# Shaping a nanobody against a DUF4258 protein

The target was a DUF4258 domain-containing protein from Actinomycetes: MADKANDLTNHAIQRLGQRGVSEEDARAVLGRDPFSYYHDDQWKLGYWDPKSKVFVAKTIDGNINTVMTDVDQAYINRLQGGR

The starting binder was a 126-residue nanobody: QVQLVESGGGLVQPGGSLRLSCAASGSGRKVLIMGWYRQAPGKQRELVAHINKNDITYYADSVKGRFTISRDNAKNTVYLQMNSLKPEDTAVYYCNENYLKRLGDDRGGNETEHSWGQGTQVTVSS

The site spanned target strands carrying Ser36, Tyr38, Trp43, Leu45 and Lys58, a loop bearing Asp33 and Pro34, and the helical residues Thr9 and Leu30. Of the nanobody's binding loops, CDR1 lay by Pro34, CDR2 gathered around Trp43, and CDR3 reached toward the helices.

All structures were computed, and each change in binding reflects how a model rated the predicted interface, not a measurement. Numbering is sequential along each chain rather than by an antibody scheme. Each variant was built on the best binder so far, the incumbent, and compared with it.

## 1. Leu32→Arg and Gly108→Pro

Combining Leu32→Arg in CDR1 with Gly108→Pro in CDR3 made predicted binding far weaker. Leu32 had rested against target Pro34 and Leu45 and made a backbone hydrogen bond to Ser36, while Gly108 only grazed the target around Thr9. The variant could not be placed reliably. A charge in a nonpolar patch or a stiffened loop could each be responsible.

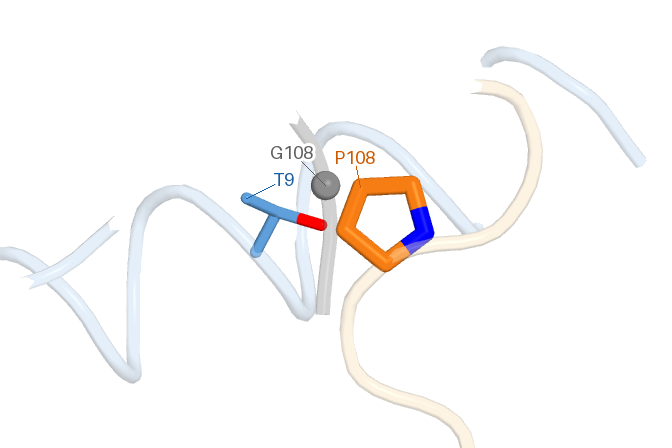
Gly108→Pro beside target Thr9, with the old residue in gray, the new one in orange and the target in blue. In every panel, a dashed line is a polar contact in that particular model; the text follows the consensus of the predictions, so the two can differ.

## 2. Thr112→Asp

Predicted affinity fell with Thr112→Asp in CDR3. Threonine had leaned on target Leu45, and the aspartate variant had no dependable binding geometry. A carboxylate was probably costly to strip of water beside that leucine.

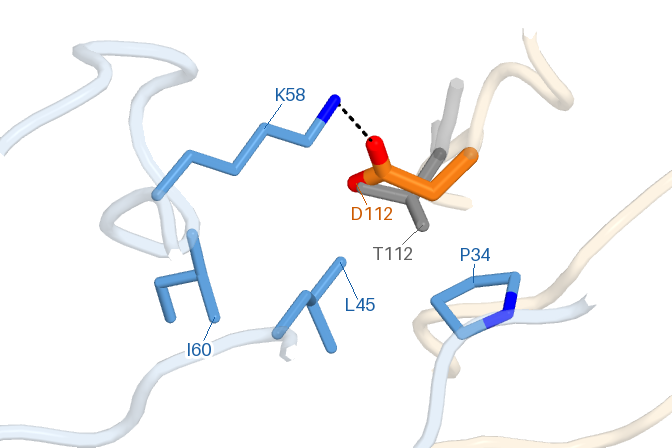
Thr112→Asp among target Pro34, Leu45, Lys58 and Ile60.

## 3. Asn52→Tyr

Asn52→Tyr in CDR2 brought a large predicted loss. Asparagine had hydrogen-bonded to both the backbone and the side chain of target Ser36 while lying against Trp43. The new complex was too uncertain to read, but a bulky ring seems unlikely to reproduce the amide's close polar fit.

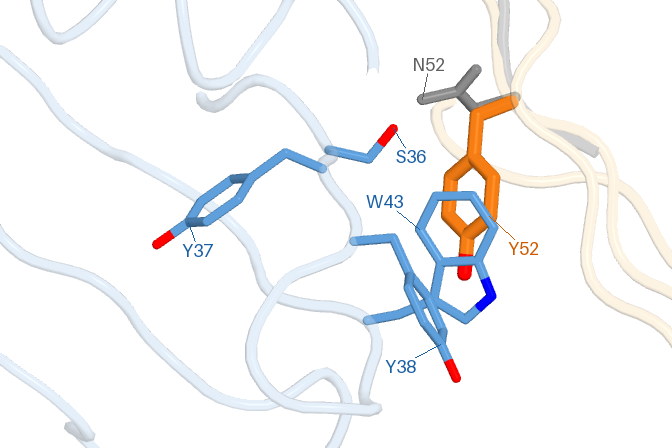
Asn52→Tyr laid onto the earlier pose, with target Ser36, Tyr37, Tyr38 and Trp43.

## 4. Asn52→Ser and Leu100→Met

With Asn52→Ser in CDR2 and Leu100→Met in CDR3, predicted affinity dropped steeply. No trustworthy pose emerged. Serine may have been too short to replace asparagine's bonds to target Ser36, which would fit a need for the amide itself. However, Leu100 had touched target Pro34, so its replacement may also have mattered.

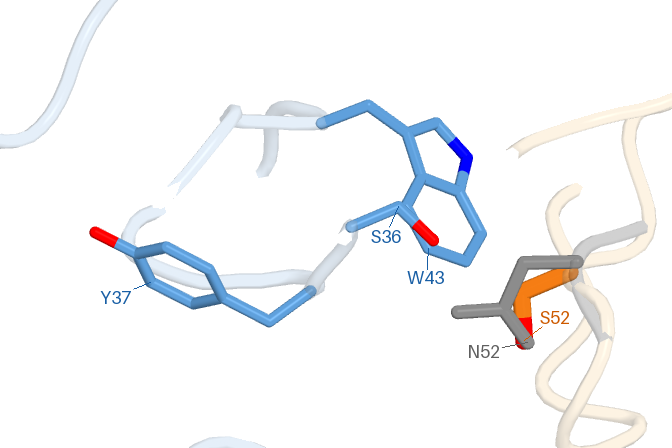
Asn52→Ser near target Ser36, Tyr37 and Trp43.

## 5. Tyr58→Lys and Asn110→Gly

Tyr58→Lys in CDR2 and Asn110→Gly in CDR3 strengthened predicted binding, and this variant became the incumbent. Tyrosine had contacted target Tyr38; lysine, with its long aliphatic stem, reached Trp43 too. Asn110 had hydrogen-bonded to the target from Leu30 through Asp33 and at Tyr47, whereas glycine made a backbone bond to the target's Lys58.

The pose shifted, and binder Asn54 met target Gln80. A more flexible CDR3 may have let the nanobody settle better despite the lost bonds, though neither mutation was tested alone.

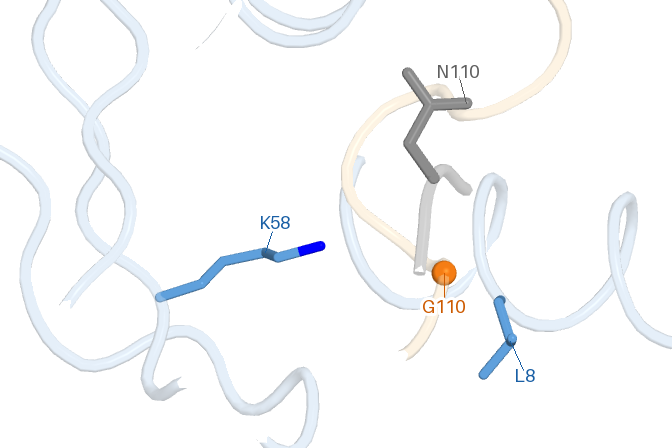
Asn110→Gly by target Leu8 and Lys58, with the old binder laid onto the new pose.

## 6. Thr112→Asn

Thr112→Asn weakened predicted binding. In the shifted pose, threonine had hydrogen-bonded to the backbone of target Ile60. Asparagine lay against Leu45 instead, and binder Asn54 lost target Gln80. Together with the aspartate result, this suggested that strongly polar replacements suit these nonpolar surroundings poorly.

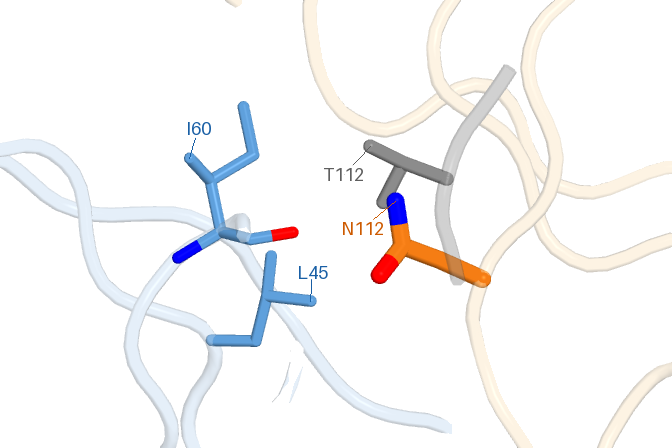
Thr112→Asn beside target Leu45 and Ile60.

## 7. Gly109→Val and Thr112→Met

The CDR3 pair Gly109→Val and Thr112→Met left predicted affinity about level and was not kept. Valine reached target Leu8 and Thr9, where glycine had made little contact. Methionine traded threonine's hydrogen bond for packing against target Leu45 and Ile60, and binder Gly110 lost its bond to target Lys58. Added nonpolar contact may have offset the missing bonds.

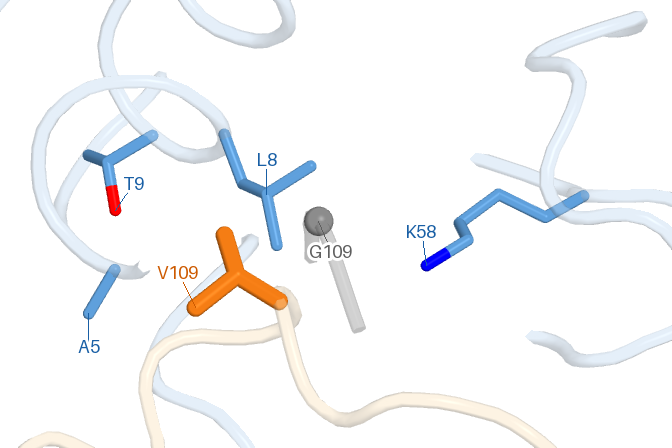
Gly109→Val among target Ala5, Leu8, Thr9 and Lys58.

## 8. Leu100→Ile and Asp106→Val

Leu100→Ile with Asp106→Val, both in CDR3, scarcely changed predicted binding, so the incumbent stood. Isoleucine preserved leucine's contact with target Pro34, as befits a similar hydrophobe. Aspartate had only brushed target Leu30, while valine settled against Thr9 without evident benefit.

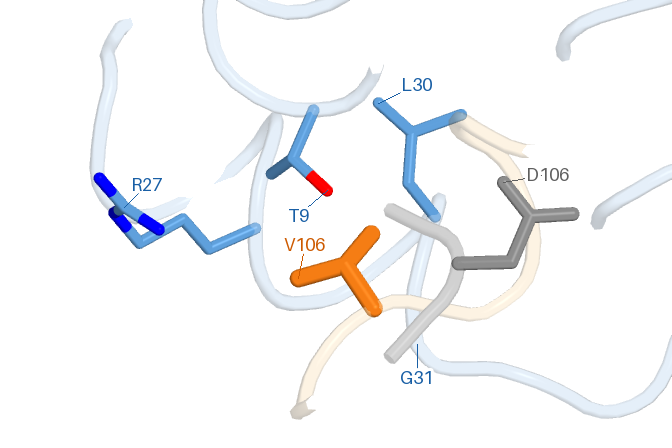
Asp106→Val near target Thr9, Arg27, Leu30 and Gly31, with the old binder overlaid on the new pose.

## 9. Leu103→Val

Leu103→Val in CDR3 gave neither a predicted gain nor a loss and was dropped. Leucine had skimmed target Asp33, and the shorter valine made no lasting contact, suggesting a peripheral position. Elsewhere, binder Glu111 met target Asp61, and binder Thr112 formed a backbone-to-backbone bond with target Ile60.

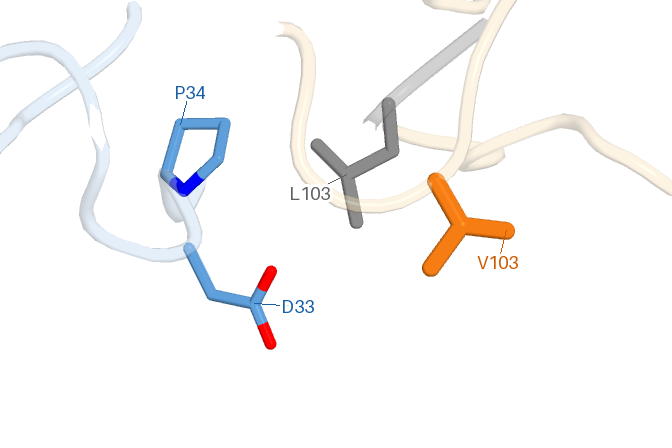
Leu103→Val near target Asp33 and Pro34.

## 10. Asn54→Ile and Gly110→Arg

After Asn54→Ile in CDR2 and Gly110→Arg in CDR3, predicted affinity held steady and the incumbent remained. Isoleucine kept the contact with target Gln80. Arginine replaced glycine's bond to target Lys58 with a salt bridge to Asp33, backbone bonds to Leu30 and Tyr47, and packing along Gly31 and Arg32.

The pose also moved, and the losses included the bonds from binder Asn52 and Thr112 to the backbones of target Ser36 and Ile60. What one region gained, others apparently gave up.

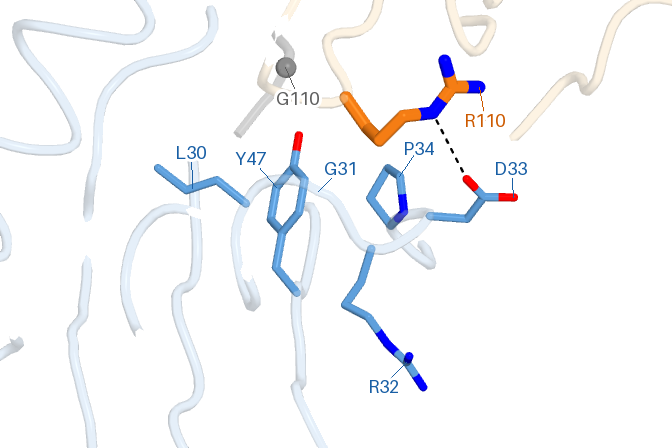
Gly110→Arg with target Leu30 through Pro34 and Tyr47, the old binder superimposed on the new pose.

## 11. Lys58→Asn and Asp106→Met

Mutating the binder with Lys58→Asn and Asp106→Met made little difference to predicted binding, and neither was retained. Asparagine gave up target Trp43 but stayed against Tyr38 and hydrogen-bonded to it, perhaps an even trade. Methionine found no steady partner at an already marginal position, and binder Gly110 lost its bond to target Lys58.

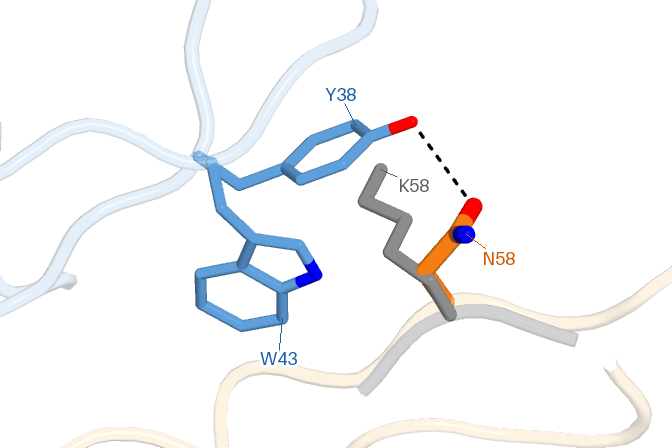
Binder Lys58→Asn beside target Tyr38 and Trp43.

## 12. Leu32→Asp and Asn54→Ser

Leu32→Asp in CDR1 and Asn54→Ser in CDR2 sharply lowered predicted affinity. Leu32 had engaged target Ser36 and Leu45, and Asn54 had touched Gln80; the variant's placement was unreliable. Both variants that put a charge at binder position 32 fared badly, suggesting a need for a hydrophobe, although each carried a second mutation.

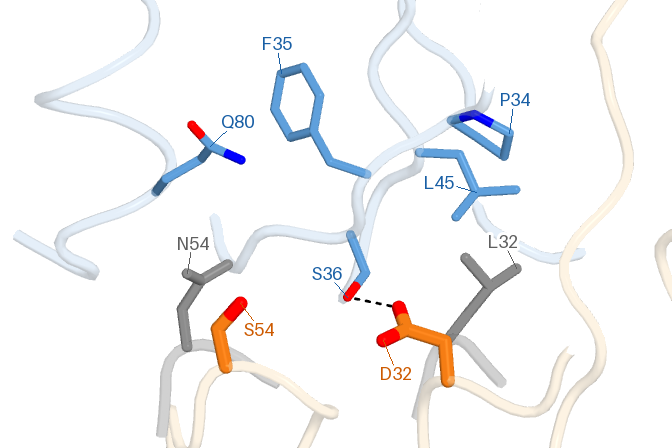
Leu32→Asp and Asn54→Ser with target Pro34, Phe35, Ser36, Leu45 and Gln80.

## 13. Lys30→Leu

Predicted affinity rose with Lys30→Leu in CDR1, which was carried forward. Lysine had formed a salt bridge with target Asp33 in the starting design, but by now merely lay against Asp33 and Pro34. Leucine kept both contacts and probably suited the proline ring better. Binder Arg107 may also have contributed, gaining a salt bridge to target Asp33 and hydrogen bonds to Gly31 and Tyr47.

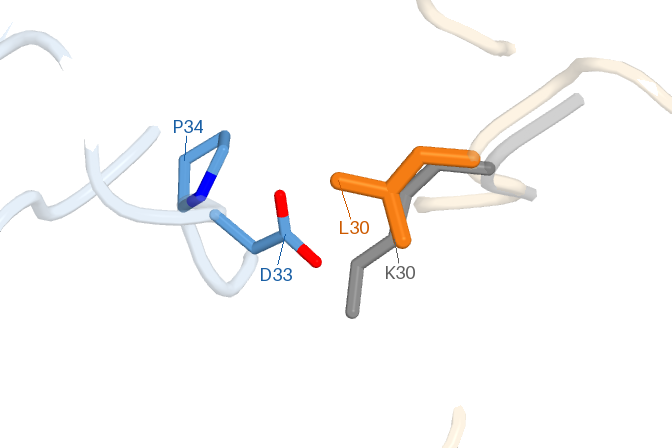
Binder Lys30→Leu beside target Asp33 and Pro34.

## 14. Asp105→Gly

Asp105→Gly in CDR3 was essentially neutral for predicted binding and was set aside. Neither residue held a steady contact with the target. Binder Arg107 lost its bond to the backbone of target Gly31, which suggested that this bond mattered little.

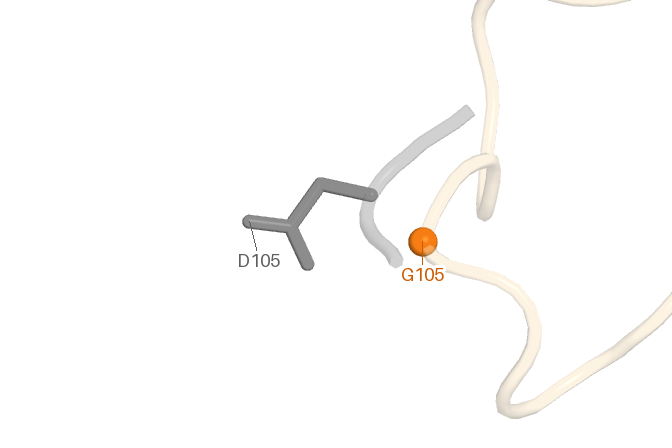
Asp105→Gly, with the old binder laid onto the new pose and no target residue near enough to draw.

## 15. Glu111→Asn

With Glu111→Asn in CDR3, predicted affinity stayed much the same, leaving the incumbent in place. Glutamate had rested on target Asp61, whereas asparagine only grazed that area. Binder Ile33 picked up target Ile60, and binder Arg107 lost its bond to target Tyr47. The charge at position 111 seemed dispensable.

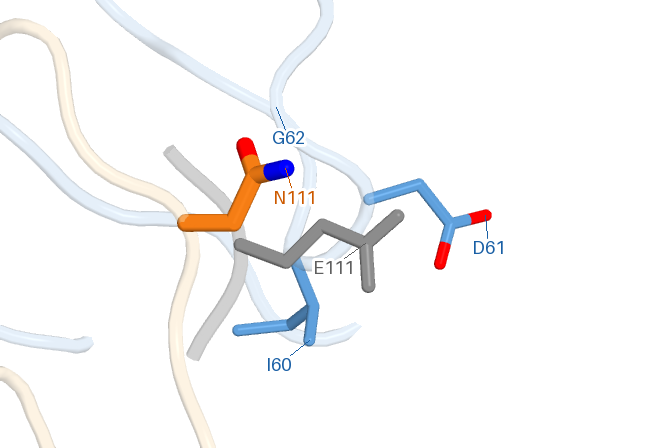
Glu111→Asn near target Ile60, Asp61 and Gly62.

## 16. Leu30→Tyr and Asn98→Leu

Leu30→Tyr in CDR1 and Asn98→Leu in CDR3 produced a predicted gain and a new incumbent. Tyrosine maintained the packing against target Asp33 and Pro34 and added a hydrogen bond to the Pro34 backbone. Leu98 lay against target Ile60, which asparagine had scarcely reached, pairing two aliphatic side chains.

Binder Gly109 gained a backbone bond to target Tyr47, while binder Arg107 lost its links to target Gly31, Asp33 and Tyr47. Either mutation, or both, could explain the improvement.

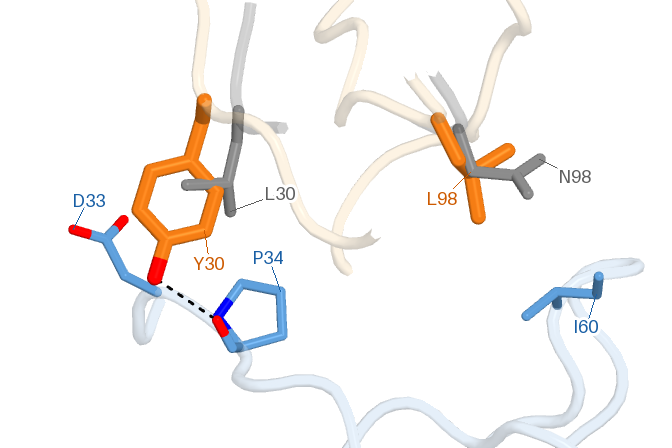
Leu30→Tyr and Asn98→Leu with target Asp33, Pro34 and Ile60.

## The resulting design and its lessons

Variant 16 was the best design overall: QVQLVESGGGLVQPGGSLRLSCAASGSGRYVLIMGWYRQAPGKQRELVAHINKNDITKYADSVKGRFTISRDNAKNTVYLQMNSLKPEDTAVYYCNELYLKRLGDDRGGGETEHSWGQGTQVTVSS

It carried Lys30→Tyr, Tyr58→Lys, Asn98→Leu and Asn110→Gly, and its predicted binding was far stronger than the starting design's, with a confidently modelled interface.

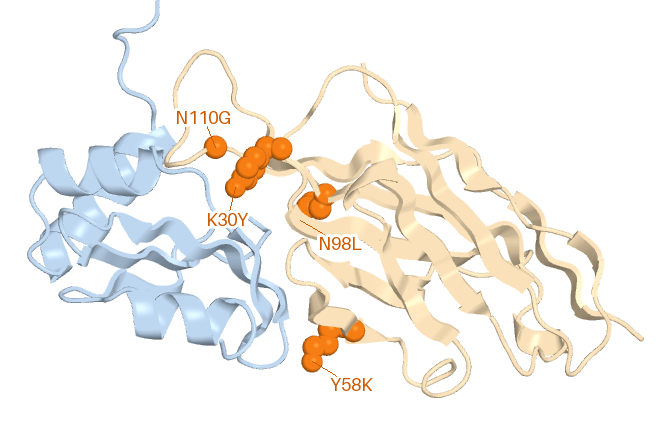
The final complex, with the target in pale blue, the binder in pale orange and side chains that differ from the start as orange spheres.

The predictions favor preserving a core in CDR1 and CDR2: hydrophobic Leu32 against target Pro34, Phe35 and Leu45, the Asn52 amide bonded to target Ser36, and binder Ile33, His50 and Ile56 around target Trp43.

Around that core, they favor a large, uncharged side chain at binder position 30, against target Pro34. Paired mutations also support leucine at 98 against target Ile60, and lysine at 58 across target Tyr38 and Trp43 together with glycine at 110, though those last two positions accepted alternatives. Threonine suits position 112, where it bonds to the target's Ile60 backbone.

They argue against charge at binder position 32, replacing Asn52, and aspartate or asparagine at 112. Mutations at 103, 105, 106 and 111 offered no predicted benefit, and even a new salt bridge to target Asp33 did not guarantee one.